Scientist: The target is an acyl carrier protein from Nocardia.

Target sequence: MTHNRIHTSSEVTDTVLRMFGTELDTEVRPHDAISDLSAIDSVKLMRLVTDLEDHYRISLDDDAVFTVTTVGDLIDLVSTTLDSQP

Starting nanobody, numbered sequentially: QVQLAESGGGLVQPGGSLRLSCSASGGQSQFRFFGWYRQAPGKQRELVASIIRSALQLTNYADSVKGRFTISRDNVEKRVYLEMNNLKPEDTAVYYCNALVGRREYWGQGTQVTVSS

Computed backbone of the complex, before any changes:
């Protein structure tokens, strides 16, 4: 029984914003363009993506990851991927 | 299986330039991340530059190479490049191509760069 799995849209939003905020040491909003976030770079973004995949035990579609432009796009991708799990 | 092959290394005088190339072959996966690392004799391998597969154009550079080195990629040819300008003796090292395919990491065999008079 996996009683620790709570994957609401609100929970995904809170998790993504917290992880971005912690990694970048700044407040992050869903509307923020990822490329405009101060201190963002290729290593930090890939770490964030990998950490989200580990946290949710999912595999994000590689082509979808590369179309993400805002933090909200990433939130939506995680939510959609969780919803398509059997 | 994915294979990475570096080329473009060599001997160059201080102030000179080199362009390293890395080509990826095998597999059907998209590469999330390419990196260039280097290792000088007796030193730890260090990240020099990296780039993600994205229109976001996110890169990363070691402080010691900022403004002198440029990483770029060709998504069509599955190649990554390192343009190295204003080379210094301390840039002497074996340069390794690194790639992430999904969650798996791959390394090339390395190419020697020597900056000497």
């Amino acid at each position: 029984m996996t009683h620790n799995r709570i994957h609401t849209s609100s929970e995904v939003t809170d998790t993504v914003l917290r992880m971005f905020g912690t990694e970048l040491d700044t407040e992050v909003r869903p509307h923020d363009a990822i490329s405009d976030l101060s201190a963002i770079d290729s290593v930090k973004l890939m770490r964030l993506v990998t950490d989200l995949e580990d946290h949710y035990r999912i595999s994000l579609d590689d082509d979808a990851v590369f179309t993400v432009t805002t933090v909200g796009d990433l939130i939506d991708l995680v939510s959609t991927t969780l919803d398509s799990q059997p | 299986q994915v294979q990475l092959a570096e080329s473009g290394g060599g001997l160059v005088q201080p102030g000179g330039s080199l362009r390293l190339s890395c080509s990826a072959s095998g597999g059907q996966s998209q590469f999330r991340f390419f990196g260039w690392y280097r290792q000088a004799p007796g030193k730890q391998r260090e990240l020099v530059a990296s780039i993600i597969r994205s229109a976001l154009q996110l890169t990363n550079y070691a402080d010691s190479v900022k403004g002198r080195f440029t990483i770029s990629r060709d998504n069509v040819e599955k190649r990554v490049y390192l343009e190295m300008n204003n080379l210094k003796p301390e840039d002497t090292a074996v340069y390794y191509c690194n790639a992430l395919v999904g969650r798996r990491e791959y390394w090339g065999q390395g190419t020697q760069v020597t900056v000497s008079s």

All structures and effects here come from computation, not from experiment.

What does T59L+R103S do to the nanobody?

Colleague: It is expected to hurt. T59 in CDR2 makes a backbone hydrogen bond with target S42, and R103 in CDR3 forms a salt bridge with target D54. Serine cannot supply that charge, and the mutant has no reliable pose.

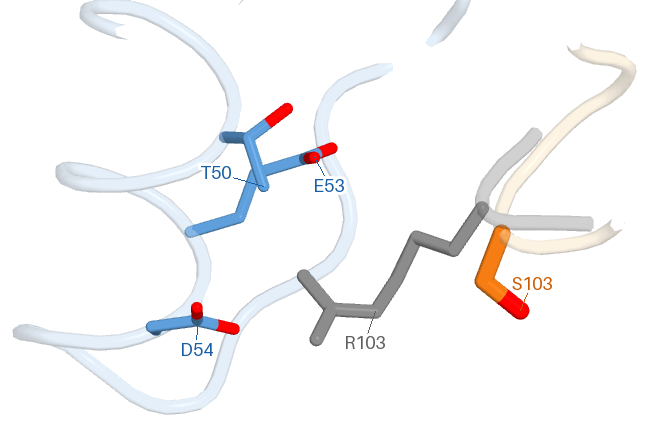
R103S near target T50, E53 and D54, with the old side chain gray, the new one orange and the target blue. Here and below, any dashes link polar atoms that lie close in one sampled model; some don't hold up in repeat predictions, and the text doesn't count them.

Scientist: How about S50Q+L56V in CDR2?

Colleague: That ranks lower, with an uncertain binding mode. S50 hydrogen-bonds to target S42, while L56 rests on target I34 and T69. Glutamine may be too long for the first role, or valine too short for the second.

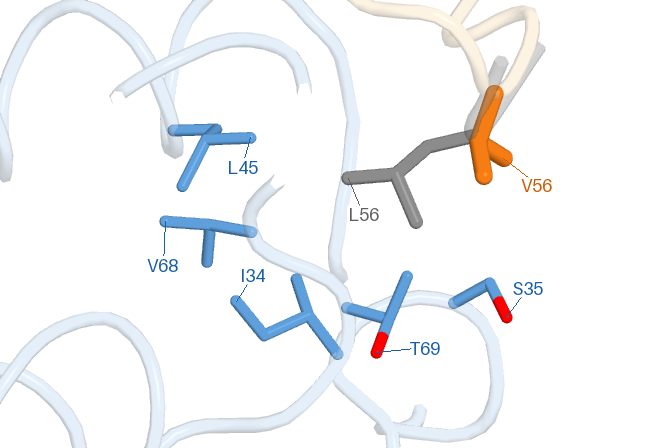
L56V near target I34 and T69.

Scientist: And S50T+L58M?

Colleague: The predicted effect is negative. L58 lies against target I40, D41, S42 and L45, so both mutations touch the S42 region. Threonine keeps a hydroxyl and methionine stays hydrophobic, yet no dependable pose emerges, suggesting that shape matters here.

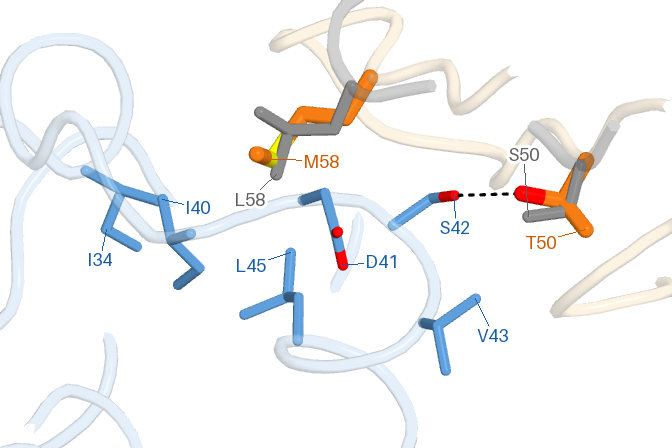
S50T and L58M around target I40, D41, S42 and L45.

Scientist: What happens with R53M+L100V?

Colleague: It is expected to enhance affinity and becomes the best design so far. M53 gives up arginine's salt bridge with target D63 and only grazes target F66, but nanobody Q30 now packs against both. V100 in CDR3 reaches target M46, whereas leucine had no stable contact. The new packing may outweigh the lost charge pair.

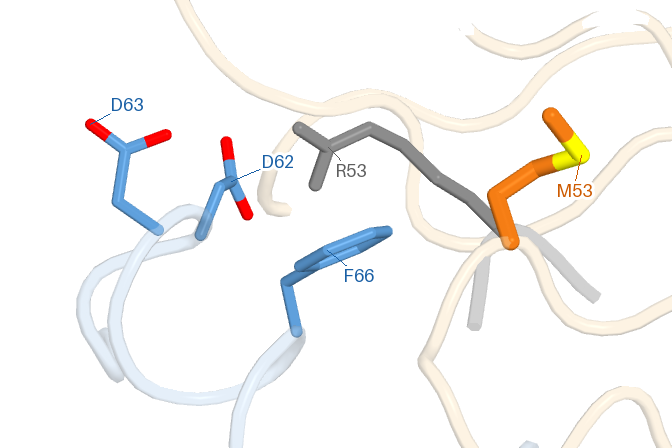
R53M beside target D62, D63 and F66.

Scientist: Building on that, what about S50Y+I52L?

Colleague: It ranks far lower and cannot be placed with confidence. I52 normally sits on target S42 and M46. Leucine shifts its branch point, while tyrosine puts a large ring where a small serine bonds to target S42. Either could disrupt the fit.

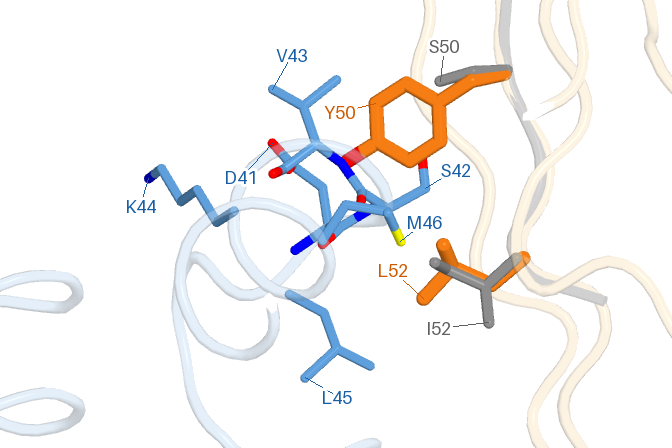
S50Y and I52L near target S42, L45 and M46.

Scientist: And I52L+L58A?

Colleague: This is expected to hurt badly, again without a trustworthy pose. Alanine removes most of a side chain that covers target S35, I40, D41, S42 and L45. I52L appears in both of these mutants, but never alone, so its share is unclear.

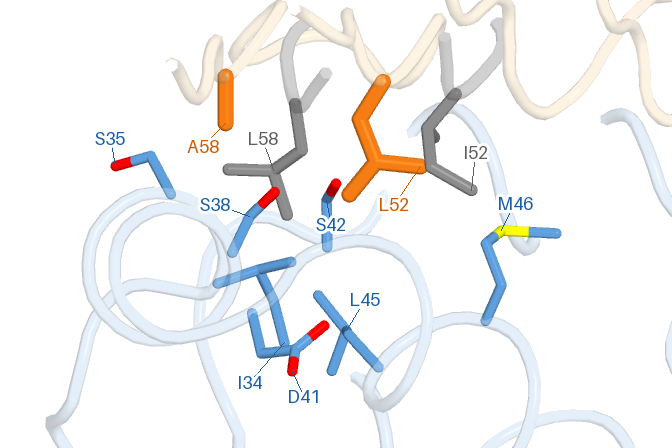
I52L and L58A near target S35, D41, S42, L45 and M46.

Scientist: What about the polar pair I52T+S54N?

Colleague: The ranking is about the same. T52 keeps target S42 but loses target M46, as does nanobody R32. N54 retains serine's contact with target F66 and adds a hydrogen bond to the backbone of target V68, perhaps offsetting those losses. Neither mutation is kept.

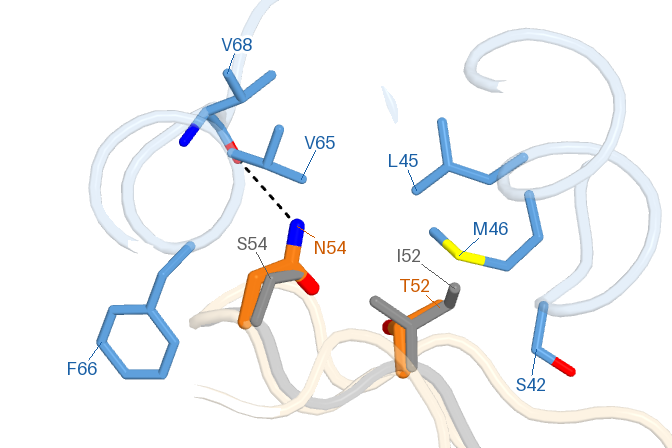
I52T and S54N near target S42, M46, F66 and V68.

Scientist: How does I51Y+I52N fare?

Colleague: The predicted effect is strongly negative, and the pose is unresolved. I51 only brushes target S42, so tyrosine might disturb the nanobody's own packing. Asparagine may also be a poor partner for the hydrophobic target M46.

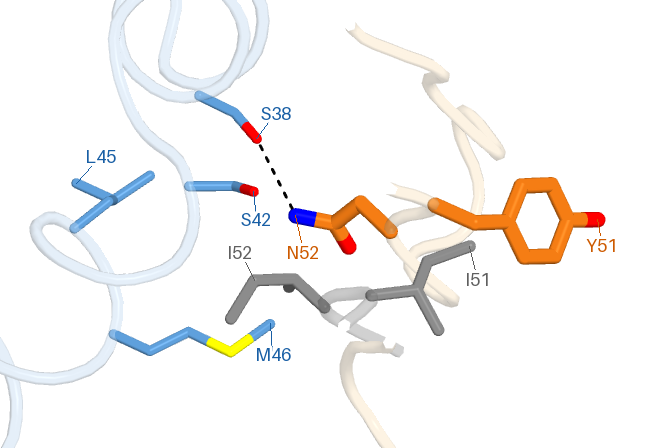
I51Y and I52N near target S42, L45 and M46.

Scientist: And L58H+G102H?

Colleague: It ranks much lower, with no convincing placement. Histidine puts a polar ring into L58's site by target I40 and L45. In CDR3, G102 makes a backbone hydrogen bond to target D62, which an added side chain could strain.

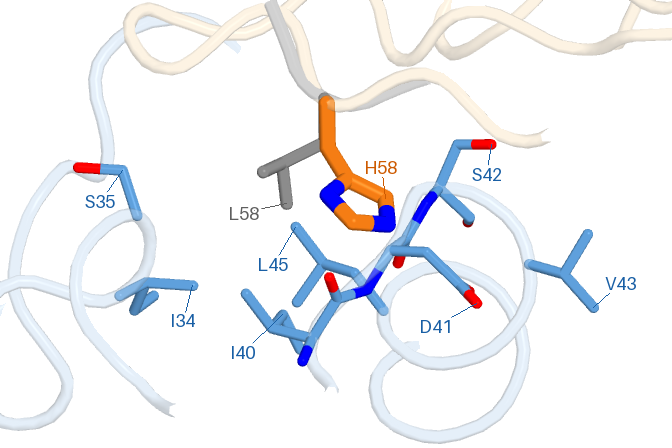
L58H near target I40, D41, S42 and L45.

Scientist: What does L56G+L58P do?

Colleague: It is expected to reduce affinity sharply, and no reliable complex is predicted. Glycine removes the side chain touching target I34 and T69. Proline takes away leucine's reach toward target L45 and may distort the backbone beside nanobody T59.

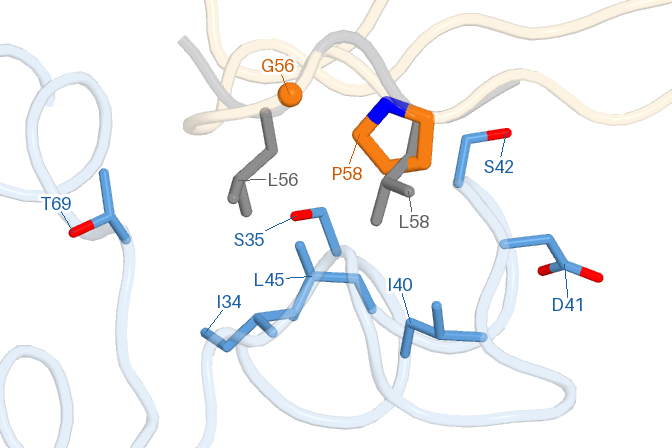
L56G and L58P near target I34, I40, L45 and T69.

Scientist: And S54N+R103N?

Colleague: That ranks far lower and lacks a settled pose. R103 now forms salt bridges with target E53 and D54, which neutral asparagine cannot do. Since S54N was tolerated alongside I52T, the lost charge is the likelier cause.

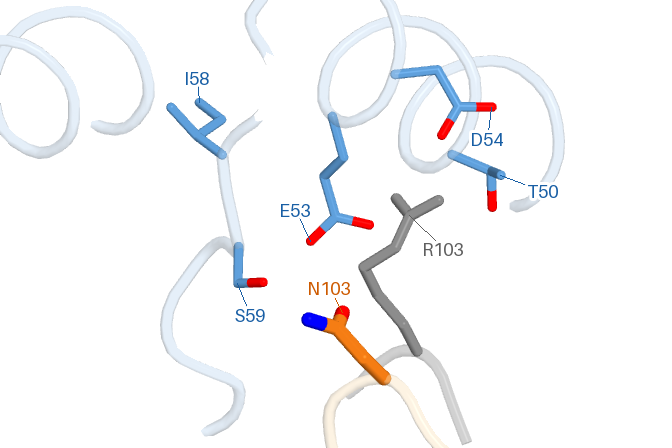
R103N near target T50, E53 and D54.

Scientist: What about Q30G+S54T?

Colleague: Little change is predicted, and it is not carried forward. Glycine in CDR1 loses glutamine's packing on target D63 and F66 and barely reaches target D62, while nanobody G102 loses its hydrogen bond. Possibly in compensation, T54 touches target V65 as well as F66, and nanobody F33 gains target V43.

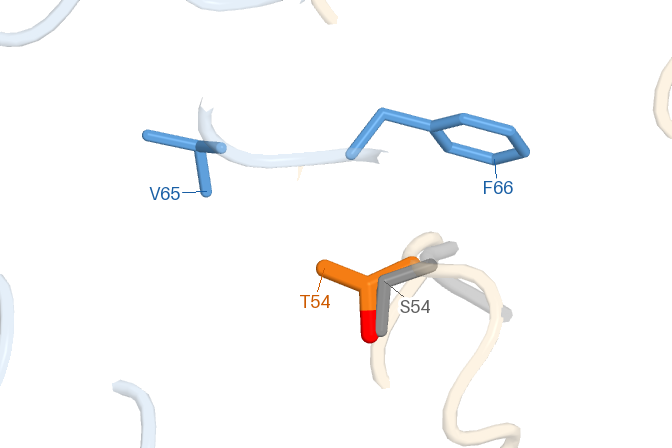
S54T beside target V65 and F66.

Scientist: How about I52M+S54M?

Colleague: It is expected to help, giving a new best design so far. M52 keeps target S42 and M46 and adds L45 and V49. M54 leaves target F66 for L45, V49, V65 and V68. Long, flexible side chains seem to suit this hydrophobic patch between helices, although nanobody L56 loses target I34.

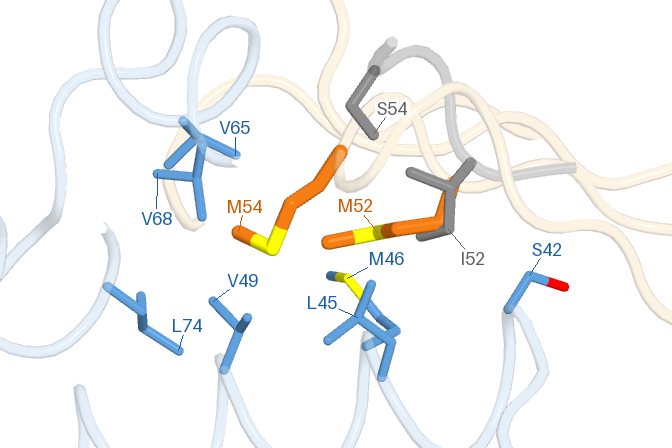
I52M and S54M among target L45, M46, V49, V65 and V68.

Scientist: From there, what does I51L+R103S do?

Colleague: The predicted effect is negative. Position 51 hardly touches target S42 with either residue. S103 makes no lasting contact, giving up the salt bridges with target E53 and D54 and a hydrogen bond to the backbone of target I58. Nanobody Q30 also loses target D63. The missing arginine is the more plausible cause.

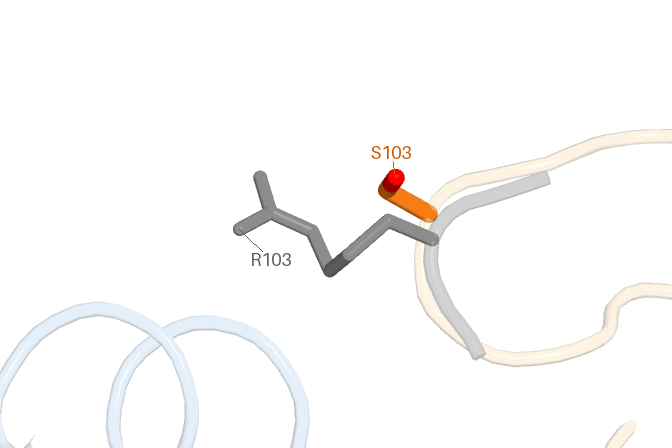
R103S, with no target residue close enough to be drawn.

Scientist: And L58V+V101R?

Colleague: It ranks far higher and is now the best design so far. V58 keeps target S35, I40, D41 and L45 but loses S42. R101 in CDR3, like valine, only skims target D62. Nanobody R73 gains target F66, and R103 stops packing on target E53. These contacts do not explain so large a gain, though extra positive charge may suit this acidic target.

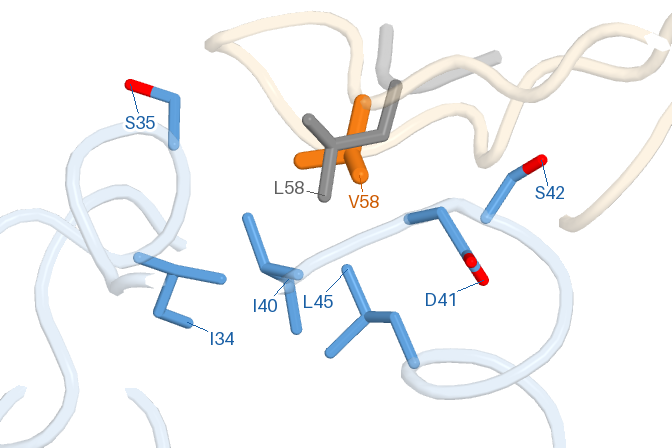
L58V near target S35, I40, D41, S42 and L45.

Scientist: What happens with F33L+R101Y?

Colleague: It is expected to hurt considerably. F33 in CDR1 spans target S42 and M46, whereas leucine touches only M46, and nanobody V100 loses that methionine. Y101 remains marginal at target D62. Losing either the ring at 33 or the charge at 101 could be responsible.

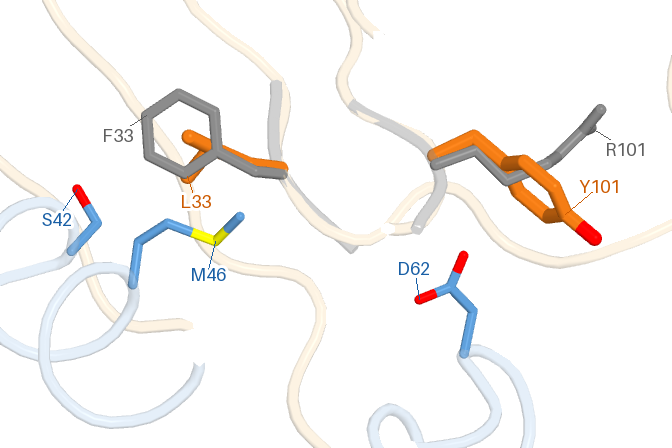
F33L and R101Y near target S42, M46 and D62.

Scientist: And L56G+V58I?

Colleague: This is expected to enhance affinity, so it takes over as the best design so far. G56 gives up leucine's remaining contact, target S35, and nanobody I58 touches the same residues as valine. Nanobody Q30 gains target D62 but loses a hydrogen bond to D63, and R73 leaves target F66. The contacts offer no clear reason, though isoleucine may fill the site better or glycine may relax the loop.

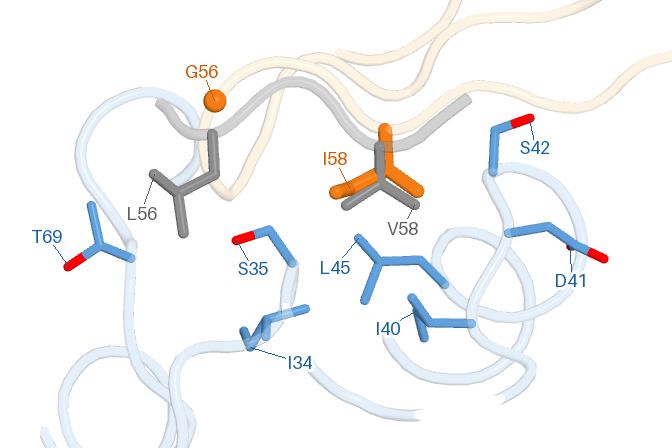
L56G and V58I near target S35, I40, D41 and L45.

Scientist: What about F33S+M54W?

Colleague: It ranks much lower. S33 keeps target M46 but loses S42. W54 adds target F66 to methionine's contacts, while nanobody I58 shifts from target L45 to I34. Tryptophan's bulk may displace the loop, or serine may cover too little surface.

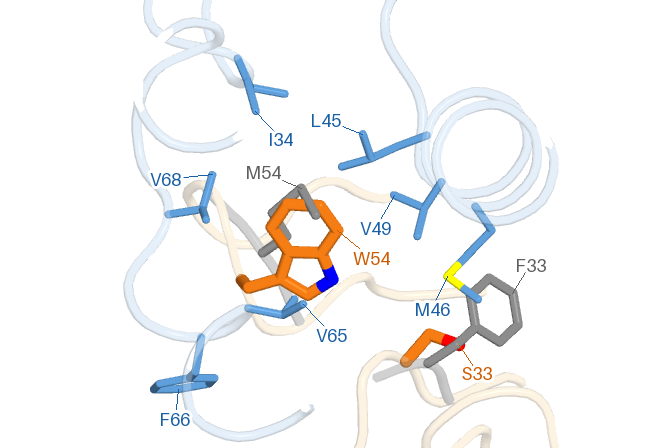
F33S and M54W near target L45, M46, V49, F66 and V68.

Scientist: And F33I+R103K?

Colleague: The predicted effect is strongly negative, although I33 still touches target S42 and M46 and K103 keeps the salt bridge with target D54. Position 103 trades target T50 for E53, nanobody Q30 and R32 lose packing on target D62, and M52 loses target V49. Similar chemistry may not preserve the exact fit.

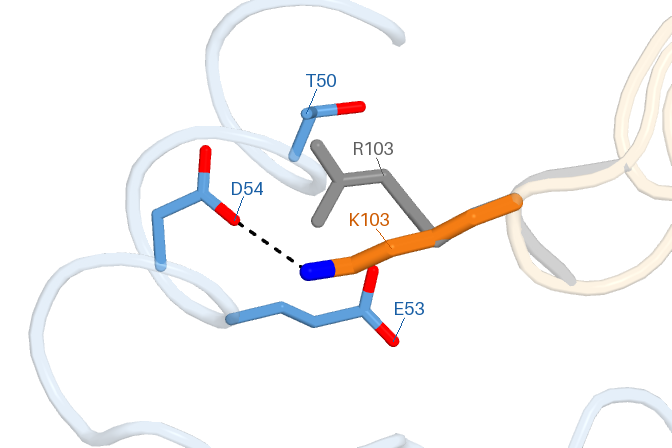
R103K near target T50, E53 and D54.

Scientist: Which design comes out on top?

Colleague: The one carrying I52M+R53M+S54M+L56G+L58I+L100V+V101R, which ranks far above the start and has a confidently predicted interface.

Its sequence is: QVQLAESGGGLVQPGGSLRLSCSASGGQSQFRFFGWYRQAPGKQRELVASIMMMAGQITNYADSVKGRFTISRDNVEKRVYLEMNNLKPEDTAVYYCNAVRGRREYWGQGTQVTVSS

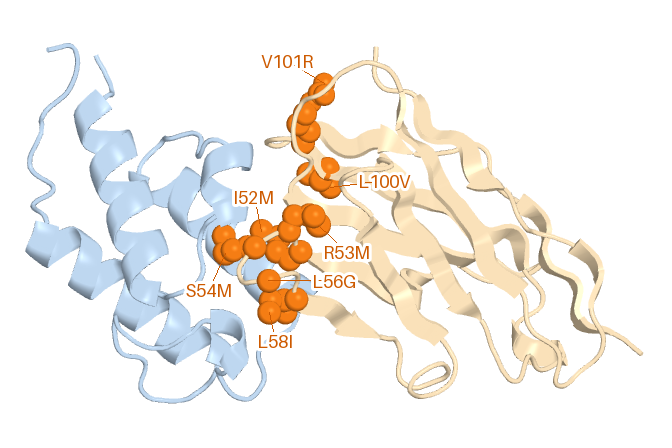
The final complex, with the target pale blue, the nanobody pale orange and side chains that differ from the start as orange spheres.

Scientist: So what does this target want from a binder?

Colleague: The predictions favor a hydrophobic center with positive charge beside it. Methionines at nanobody positions 52 and 54 cover target L45, M46, V49, V65 and V68, while F33 and V100 also meet target M46. Position 58 suits a branched aliphatic residue, isoleucine or valine, against target I40 and L45.

Around that center, nanobody S50, T59 and N60 hydrogen-bond to target S42, and the backbones of A55 and G102 bond to target V68 and D62. Nanobody R32 pairs with target E53 and D62, and R103 with target D54. Arginine at 101 is part of the top design despite little direct contact, while the salt bridge at 53 and the side chain at 56 appear dispensable.

The predictions argue against replacing S50, F33 or R103, and against alanine, histidine or proline at 58. Every mutation came in a pair, however, so these preferences for single positions remain inferences.